Scientist: Which surface of the target does this antibody Fv cover? The target is the toxin CcdB from Rhodobacterales.

Target: MESYKCCRAQELQHLRREARFAARQFPPVLMAKYDVFPNPSGDGFILDVQTDLLSDLNTRVVVPLLPQSSAPKAATRLNPTFEIDGRSVVMVTQFLAAVPIGILKSPIWKLDEEFEKITIAVDMLMQGF

Starting design: VH: EVQLVQSGRGLVRPGGSLRLSCAASGFTFSNSPMSWVRQGPGMGLEWVSTIRDDGSYAYYVDSVKGRFTISRDNSKDTLFLHMTSLRAEDTAVYYCAKAEKTKKSLRGFDSWGQGTLVTVSS VL: DIVMTQSPSTLSASVGDRVTITCRASQSIYNALAWYQQKPGKAPKLLMYKASNLYTGVPSRFSGSGSGTEFTLTISSLQTDDFATYYCQKQSQYIGTFGPGTKVEIK

Predicted starting complex, target first:
């Protein structure tokens, strides 16, 4: 990744902190971010972590939610756990990927109330803190 | 105190249409998914439909897909079920219901409307 | 699609009896199961959620157990107020499949 060429990491982190503060002041409304879908290729689920401001793309950035028995050993902030339909699952943030929007059908859950844990996990992956 | 107060007309001929409503109070309606559950005469409970808190997605039991439309008006704290192409097997008491949500915990349908009888008969 | 079944379909009991109702799912639903009580002409009432958690205000004579595909609701000492129909429900955030019900009636 060559992202440092356009902006300093400290400046990007500041902008993200401001966006997180603004999101807290305006409760999530009308957002597809945080939707949870069945995993089309296996066990567990996938969590949409892409901003709704980028809703016209043909892909979404997702993170697997794996059963604890199938997940790598979890790091505390990087890999939060959630309960989905009675199942305990781990957000395996380091496995994030872009998927075609066409596979994201019939969301079965929404983790919008867990936005702080999800944001921290993505920030840990992308920023280190 | 959570209250779900239902209204709507209950008698219609086969092929007809009907709209049910459910007025909510005592909780933040716009933060809660809402559901319809029906019960035919002498029958068990059947989940019919759910709409997400923001109205962005709706779910239906297969037997009503394409005929029923669930909707909500979050400015008026009101839930609706628009039923078309009604059949005799749609005859039931229709309940609106909500689940209590604390941090997305599954707690079941903890609040129910009083029910509206819908009769589909010649 | 998950099929929920209940047994027995009807149960006759006396006040003071210990009553057990069984609910089965066609595949594992982990602990995502709720129980409801319904009396004639009235809306259902939530009794239990997540298989074993008692809902607020429900008497402690009610208890639930089980996980996976088999679940039980137990009434330790049946009271006159407990004669009703009991439904289990597979829980999810947006969709909820009910069992066919178990009617508990006076012997």
């Amino acid at each position: 990744m060559e992202s440092y060429k356009c902006c300093r990491a400290q400046e990007l982190q500041h902008l993200r902190r401001e966006a997180r503060f603004a999101a807290r002041q305006f409760p999530p409304v009308l957002m597809a971010k945080y939707d949870v879908f069945p995993n089309p290729s296996g066990d567990g689920f996938i969590l949409d972590v892409q901003t709704d401001l980028l809703s016209d793309l043909n892909t979404r950035v997702v993170v697997p939610l794996l059963p604890q028995s199938s997940a790598p050993k979890a790091a505390t902030r990087l890999n939060p756990t959630f309960e989905i339909d009675g199942r305990s699952v781990v957000m395996v943030t380091q496995f994030l990927a872009a998927v075609p929007i066409g596979i994201l059908k019939s969301p079965i859950w929404k983790l919008d109330e867990e936005f702080e844990k999800i944001t921290i996990a993505v920030d840990m992956l992308m920023q280190g803190f | 105190e959570v209250q779900l107060v239902q209204s709507g007309r209950g008698l219609v001929r086969p092929g007809g249409s009907l709209r049910l409503s459910c007025a909510a109070s005592g909780f933040t309606f716009s933060n809660s998914p809402m559901s319809w559950v029906r019960q035919g005469p002498g029958m068990g409970l059947e989940w019919v439909s759910t709409i997400r808190d923001d109205g962005s997605y709706a779910y239906y039991v297969d037997s009503v897909k394409g005929r029923f439309t669930i909707s909500r008006d979050n400015s008026k704290d009101t839930l609706f079920l628009h039923m078309t192409s009604l059949r005799a097997e749609d005859t039931a008491v229709y309940y609106c219901a909500k689940a209590e949500k604390t941090k997305k915990s599954l707690r079941g349908f903890d609040s129910w409307g009083q029910g509206t009888l819908v009769t589909v008969s010649s | 699609d998950i099929v929920m079944t209940q047994s027995p379909s009807t149960l006759s009991a006396s006040v003071g009896d210990r009553v057990t109702i069984t609910c089965r799912a066609s595949q594992s639903i982990y602990n995502a199961l709720a129980w409801y009580q319904q009396k004639p002409g009235k809306a259902p009432k939530l009794l239990m959620y997540k298989a074993s958690n008692l809902y607020t205000g429900v008497p402690s004579r009610f208890s639930g157990s089980g996980s996976g595909t088999e679940f039980t609701l137990t009434i330790s000492s049946l009271q006159t107020d407990d004669f009703a129909t009991y439904y289990c429900q597979k829980q999810s955030q947006y969709i909820g499949t009910f069992g066919p019900g178990t009617k508990v009636e006076i012997k």

Colleague: A patch of strands and loops, mainly target residues Glu83 to Arg87 and Ser106 to Glu113, plus Asp35. Numbering runs sequentially along each chain. All structures and binding outcomes here are computed, not measured.

Scientist: The first candidate is VH Y59W/VL Y30L. VH Tyr59 packs on target Pro107 and hydrogen-bonds to its backbone; VL Tyr30 lies against target Gly86 and Arg87, hydrogen-bonding to the arginine. What happens?

Colleague: Predicted affinity decreases sharply, and no reliable binding pose emerges. Both hydroxyls are gone, which may matter, but the two effects cannot be separated.

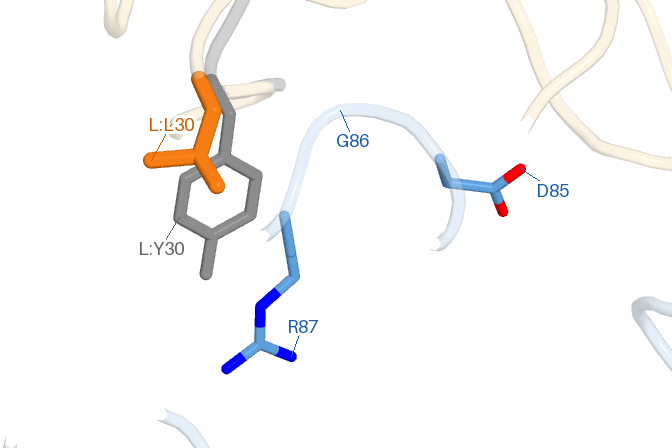
VL Y30L overlaid on the earlier pose near target Asp85, Gly86 and Arg87, with the old side chain gray, the new one orange and target residues blue. Here and below, any dashes link polar atoms that lie close in one sampled model; a bond that most other predictions lack is treated as absent in the text.

Scientist: What about VH K103S? The lysine's backbone hydrogen-bonds to target Glu113.

Colleague: Predicted affinity increases, making this the best design so far. Ser103 hydrogen-bonds with target Trp109, Lys110, Asp112 and Glu113, often through backbone atoms, and packs against Leu111 and Glu113. A small polar side chain probably nestles well into this loop.

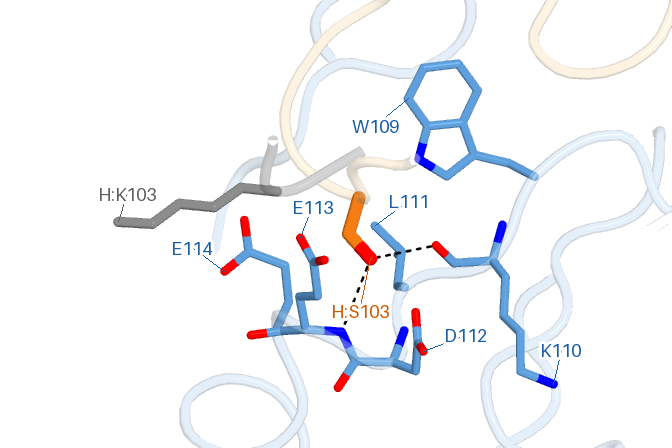
VH K103S beside target Trp109 through Glu114, with the old binder overlaid on the new pose.

Scientist: Keeping that serine, how does VL Y94V fare? The tyrosine rests on target Pro107, Ile108 and Trp109.

Colleague: It decreases predicted affinity. Valine keeps only the Ile108 contact, the pose shifts, and VH Ser103 loses several interactions. Valine seems too short to span this hydrophobic patch.

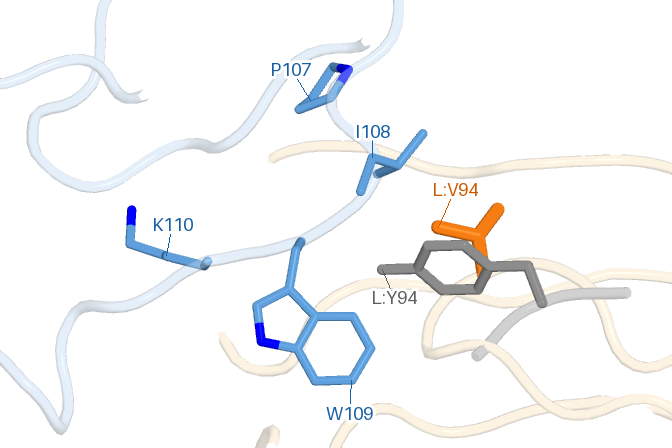
VL Y94V with target Pro107, Ile108, Trp109 and Lys110.

Scientist: And VH S103P/S105P? Ser103 makes that hydrogen-bond network, while Ser105 grazes target Glu83 and Trp109.

Colleague: There is a large decrease in predicted affinity. The binder moves, and neither proline holds a stable contact. Proline lacks a hydroxyl and a backbone NH and restricts loop shape, so either mutation could be responsible.

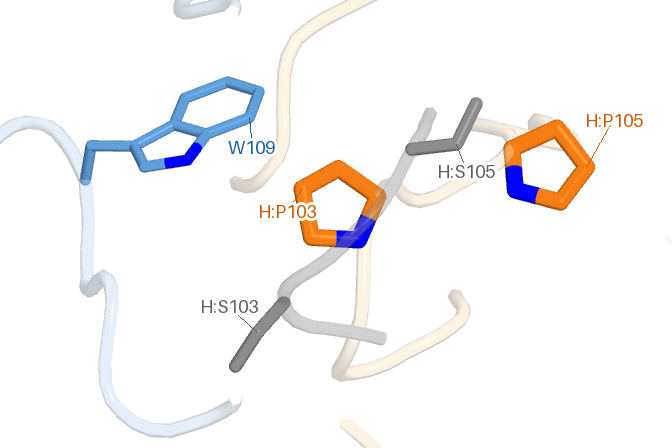
VH S103P/S105P near target Trp109, with the old binder overlaid on the new pose.

Scientist: Consider VH Y57W/Y59H. Tyr57 hydrogen-bonds to target Ser106 and packs on it and Pro107; Tyr59 bonds to the Pro107 backbone.

Colleague: Predicted affinity decreases steeply, with no dependable pose. Both replacements are aromatic, but they presumably cannot put a hydrogen-bonding group where the tyrosines do.

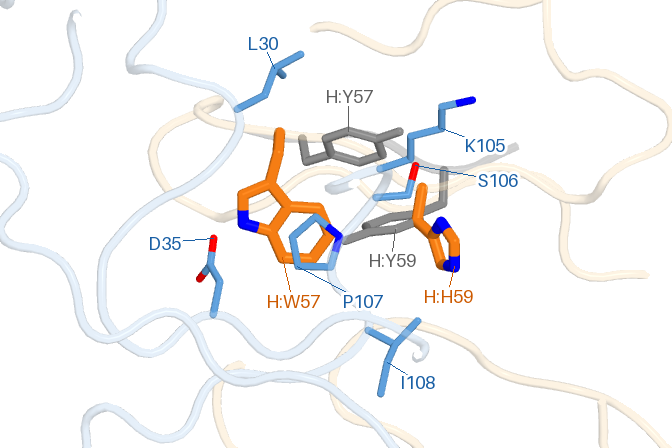
VH Y57W/Y59H with target residues including Asp35, Ser106 and Pro107.

Scientist: What does VH Y59I do alone, replacing the tyrosine bonded to target Pro107?

Colleague: It causes a large decrease in predicted affinity, and the complex cannot be placed with confidence. This isolates position 59: isoleucine offers no hydrogen bond, and tyrosine's reach and hydroxyl appear important.

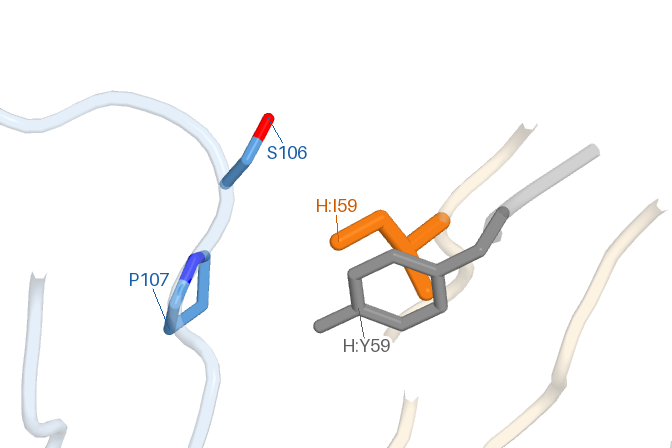
VH Y59I beside target Ser106 and Pro107.

Scientist: Next is VH S56F/Y59P. Ser56 has no lasting target contact, and Tyr59 has its bond to target Pro107.

Colleague: Again predicted affinity decreases greatly and the pose is uncertain. Losing Tyr59 could account for that, so we learn little about Phe56.

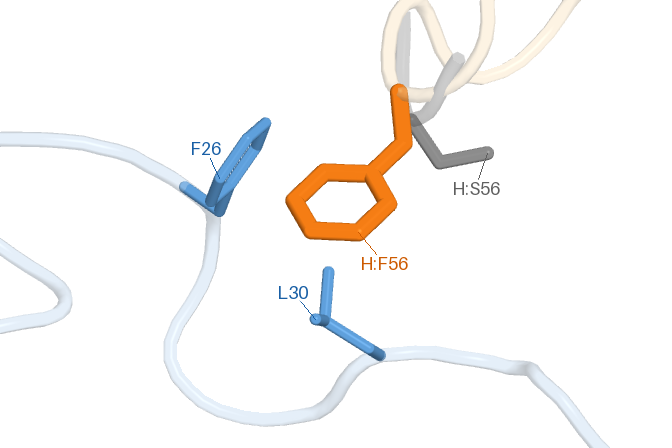
VH S56F overlaid on the earlier pose near target Phe26 and Leu30.

Scientist: How about VH R52L/Y57L? Arg52 forms a salt bridge with target Asp35, packs on Pro107 and sits near the like-charged Lys110. Tyr57 holds target Ser106 and Pro107.

Colleague: The decrease in predicted affinity is large, and no convincing pose remains. Leucines can supply neither the salt bridge nor the hydrogen bonds, though each mutation's share is unknown.

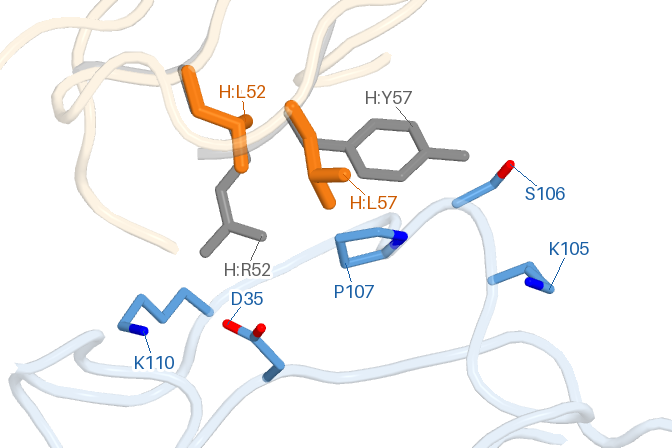
VH R52L/Y57L overlaid on the earlier pose near target Asp35, Ser106, Pro107 and Lys110.

Scientist: Take VH S105L, where the serine only brushes target Glu83 and Trp109.

Colleague: Predicted affinity decreases. Leucine finds no stable partner, the pose shifts, and VH Tyr57 and Ser103 each lose a hydrogen bond. The substitution may disturb how CDR-H3 sits.

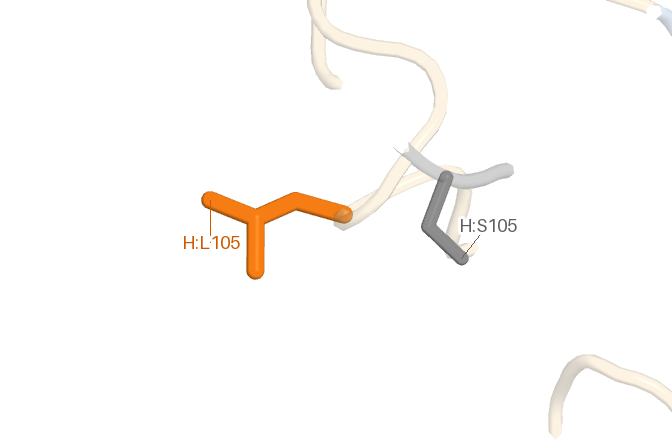
VH S105L, with the old binder overlaid on the new pose and no target residue close enough to draw.

Scientist: And VH K101R/VL Y94M? VH Lys101 forms a salt bridge with target Asp112, and VL Tyr94 covers target Pro107, Ile108 and Trp109.

Colleague: Together they decrease predicted affinity. Arginine keeps the salt bridge, but methionine only skims Pro107 and Ile108, and the binder shifts. Losing the ring is the likelier cause, as with valine, though it is not isolated here.

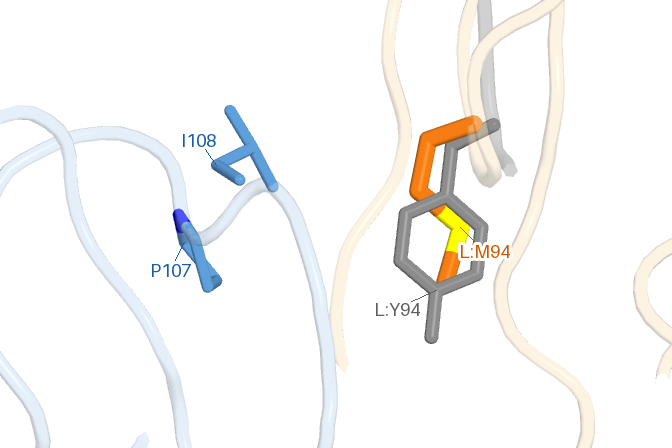
VL Y94M near target Pro107 and Ile108, with the old binder overlaid on the new pose.

Scientist: What happens with VH S103K/VL G96F? VH Ser103 has its network along target Trp109 to Glu113, and VL Gly96 makes no regular target contact.

Colleague: Predicted affinity increases, and this becomes the best design so far. In a shifted pose, VH Lys103 bonds through its backbone to target Trp109 and packs on Glu113. VH Lys101 trades its Asp112 salt bridge for packing on Trp109, and VH Lys104 takes over the Glu83 salt bridge from VL Lys50.

Restoring Lys103 leaves VL G96F as the only difference from the start, so it earns the credit for the gain over that design. Yet Phe96 has no persistent target contact. It may reshape the neighboring loops, but the contacts do not establish that.

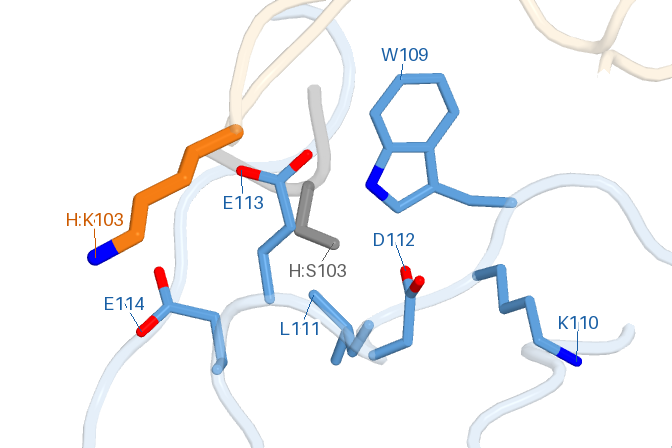
VH S103K beside target Trp109 through Glu114.

Scientist: From that design, what does VL A32K do? The alanine lightly touches target Asp85.

Colleague: It sharply decreases predicted affinity. Lysine packs against target Asp85 and Gly86 without forming a salt bridge, the pose moves, and VL Ser92 loses its Asp85 contact. The long side chain probably crowds this turn.

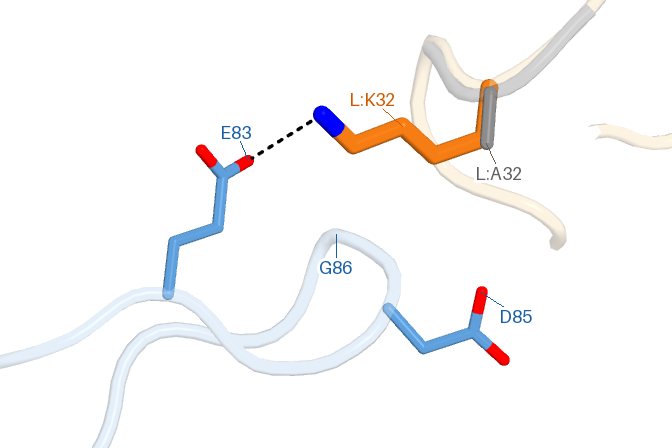
VL A32K near target Glu83, Asp85 and Gly86, with the old binder overlaid on the new pose.

Scientist: And VH R52H? Arg52 still pairs with target Asp35 and lies against Pro107.

Colleague: Predicted affinity decreases greatly, leaving no trustworthy pose. Histidine is shorter and mostly neutral, so, like leucine, it probably cannot replace the salt bridge.

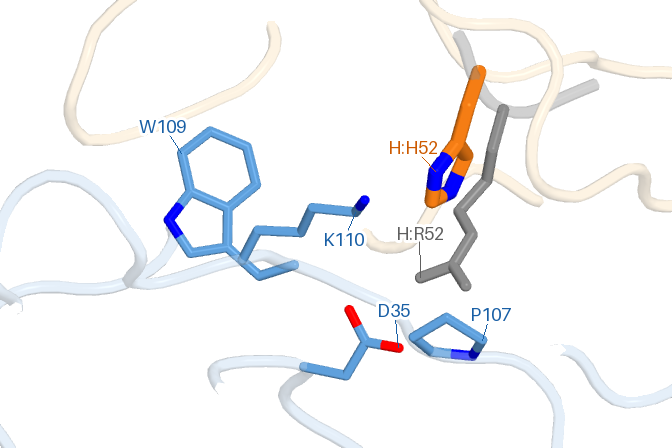
VH R52H with target Asp35, Pro107, Trp109 and Lys110.

Scientist: How does VH G55S/S105V compare? Gly55 has no consistent target contact, and Ser105 now grazes target Asp85 and Trp109.

Colleague: This pair decreases predicted affinity. Ser55 gains no contact, and Val105 merely brushes target Gly86 and Trp109. VL Gln93 adds a hydrogen bond to target Asp85, but VH Lys104 loses its backbone bond there. Valine may perturb CDR-H3, though Ser55 could contribute.

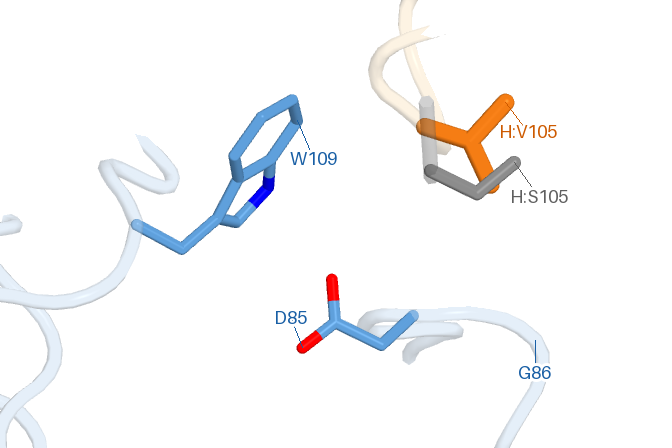
VH S105V near target Asp85, Gly86 and Trp109.

Scientist: What about VL S92R? The serine packs against target Asp85.

Colleague: Predicted affinity shows a large decrease. Arginine keeps the packing and forms a salt bridge with Asp85, but VH Lys104 loses its backbone bond to that residue. The new charge pair apparently does not repay the cost of fitting a bulky side chain here.

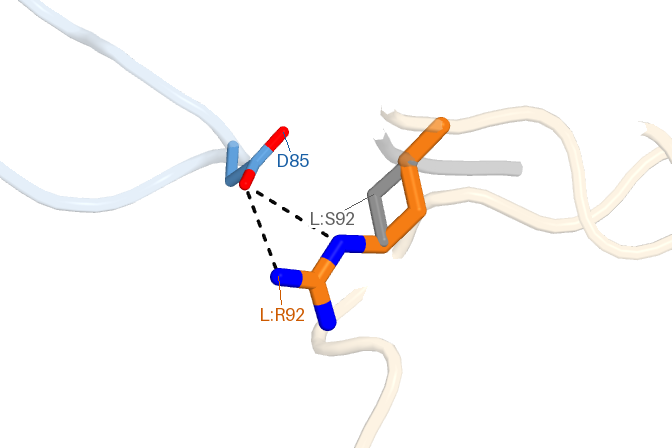
VL S92R beside target Asp85.

Scientist: And VL Q91N, where glutamine has only a faint contact with target Asp85?

Colleague: Predicted affinity is essentially unchanged, and the mutation is not kept. The shorter asparagine loses that contact, which suggests it contributes little.

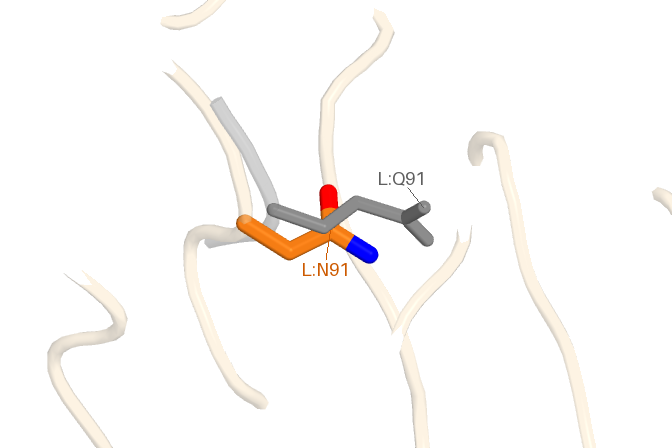
VL Q91N, with no target residue close enough to draw.

Scientist: What does VH T102I do? The threonine just reaches target Trp109.

Colleague: Predicted affinity decreases. Isoleucine makes no lasting contact, and VH Lys104 loses its packing and salt bridge with target Glu83 and its backbone bond with Asp85. Threonine may help hold the loop in shape.

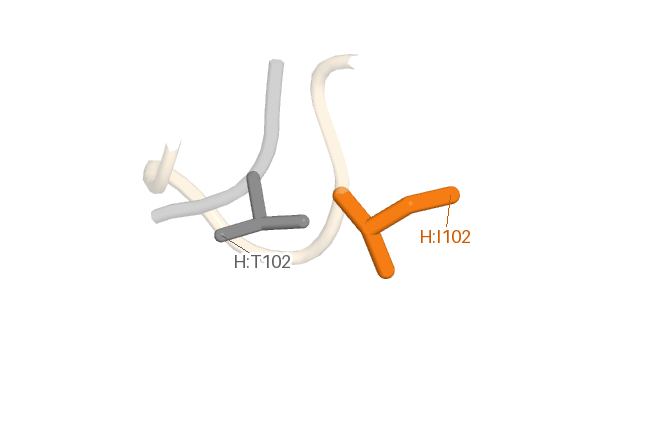
VH T102I, with the old binder overlaid on the new pose and no target residue close enough to draw.

Scientist: Which design comes out best overall?

Colleague: The starting Fv with VL G96F alone. Its predicted affinity shows a large increase over the start, and the modelled interface is moderately confident. Phe96 combined with VH Ser103 remains untested.

Final design: VH: EVQLVQSGRGLVRPGGSLRLSCAASGFTFSNSPMSWVRQGPGMGLEWVSTIRDDGSYAYYVDSVKGRFTISRDNSKDTLFLHMTSLRAEDTAVYYCAKAEKTKKSLRGFDSWGQGTLVTVSS VL: DIVMTQSPSTLSASVGDRVTITCRASQSIYNALAWYQQKPGKAPKLLMYKASNLYTGVPSRFSGSGSGTEFTLTISSLQTDDFATYYCQKQSQYIFTFGPGTKVEIK

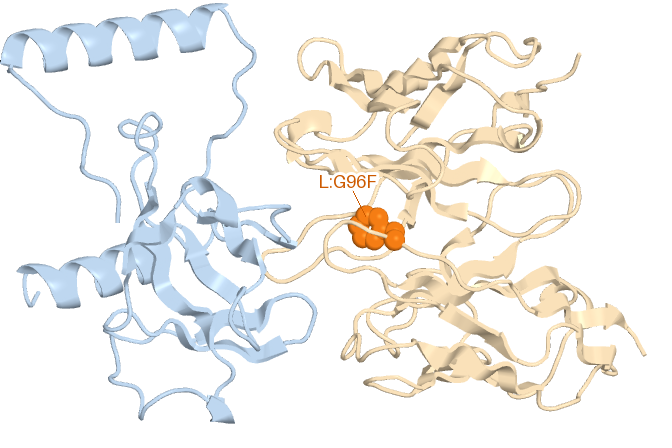
The whole final complex, with the target pale blue, the binder pale orange and the side chain that differs from the start as orange spheres.

Scientist: So what does this target want from a binder?

Colleague: The predictions favor a long, positive side chain at VH Arg52 for target Asp35, a hydrogen-bonding ring at VH Tyr59 for the Pro107 backbone, and an aromatic at VL Tyr94 against Ile108 and Trp109. VH Tyr57 on target Ser106 and VL Tyr30 on Arg87 also look worth keeping, though neither is tested alone.

In CDR-H3, the favored arrangement has VH Lys101 and Leu106 packing on target Trp109, Lys103 bonding to it through the backbone, and Lys104 holding Glu83 and Asp85. Phenylalanine at VL 96 seems to help indirectly.

The predictions argue against hydrophobic replacements for the small polar residues at VH 102 and 105, the proline pair in that loop, and long basic side chains at VL 32 and 92, where small residues appear to suit target Asp85 better despite its negative charge.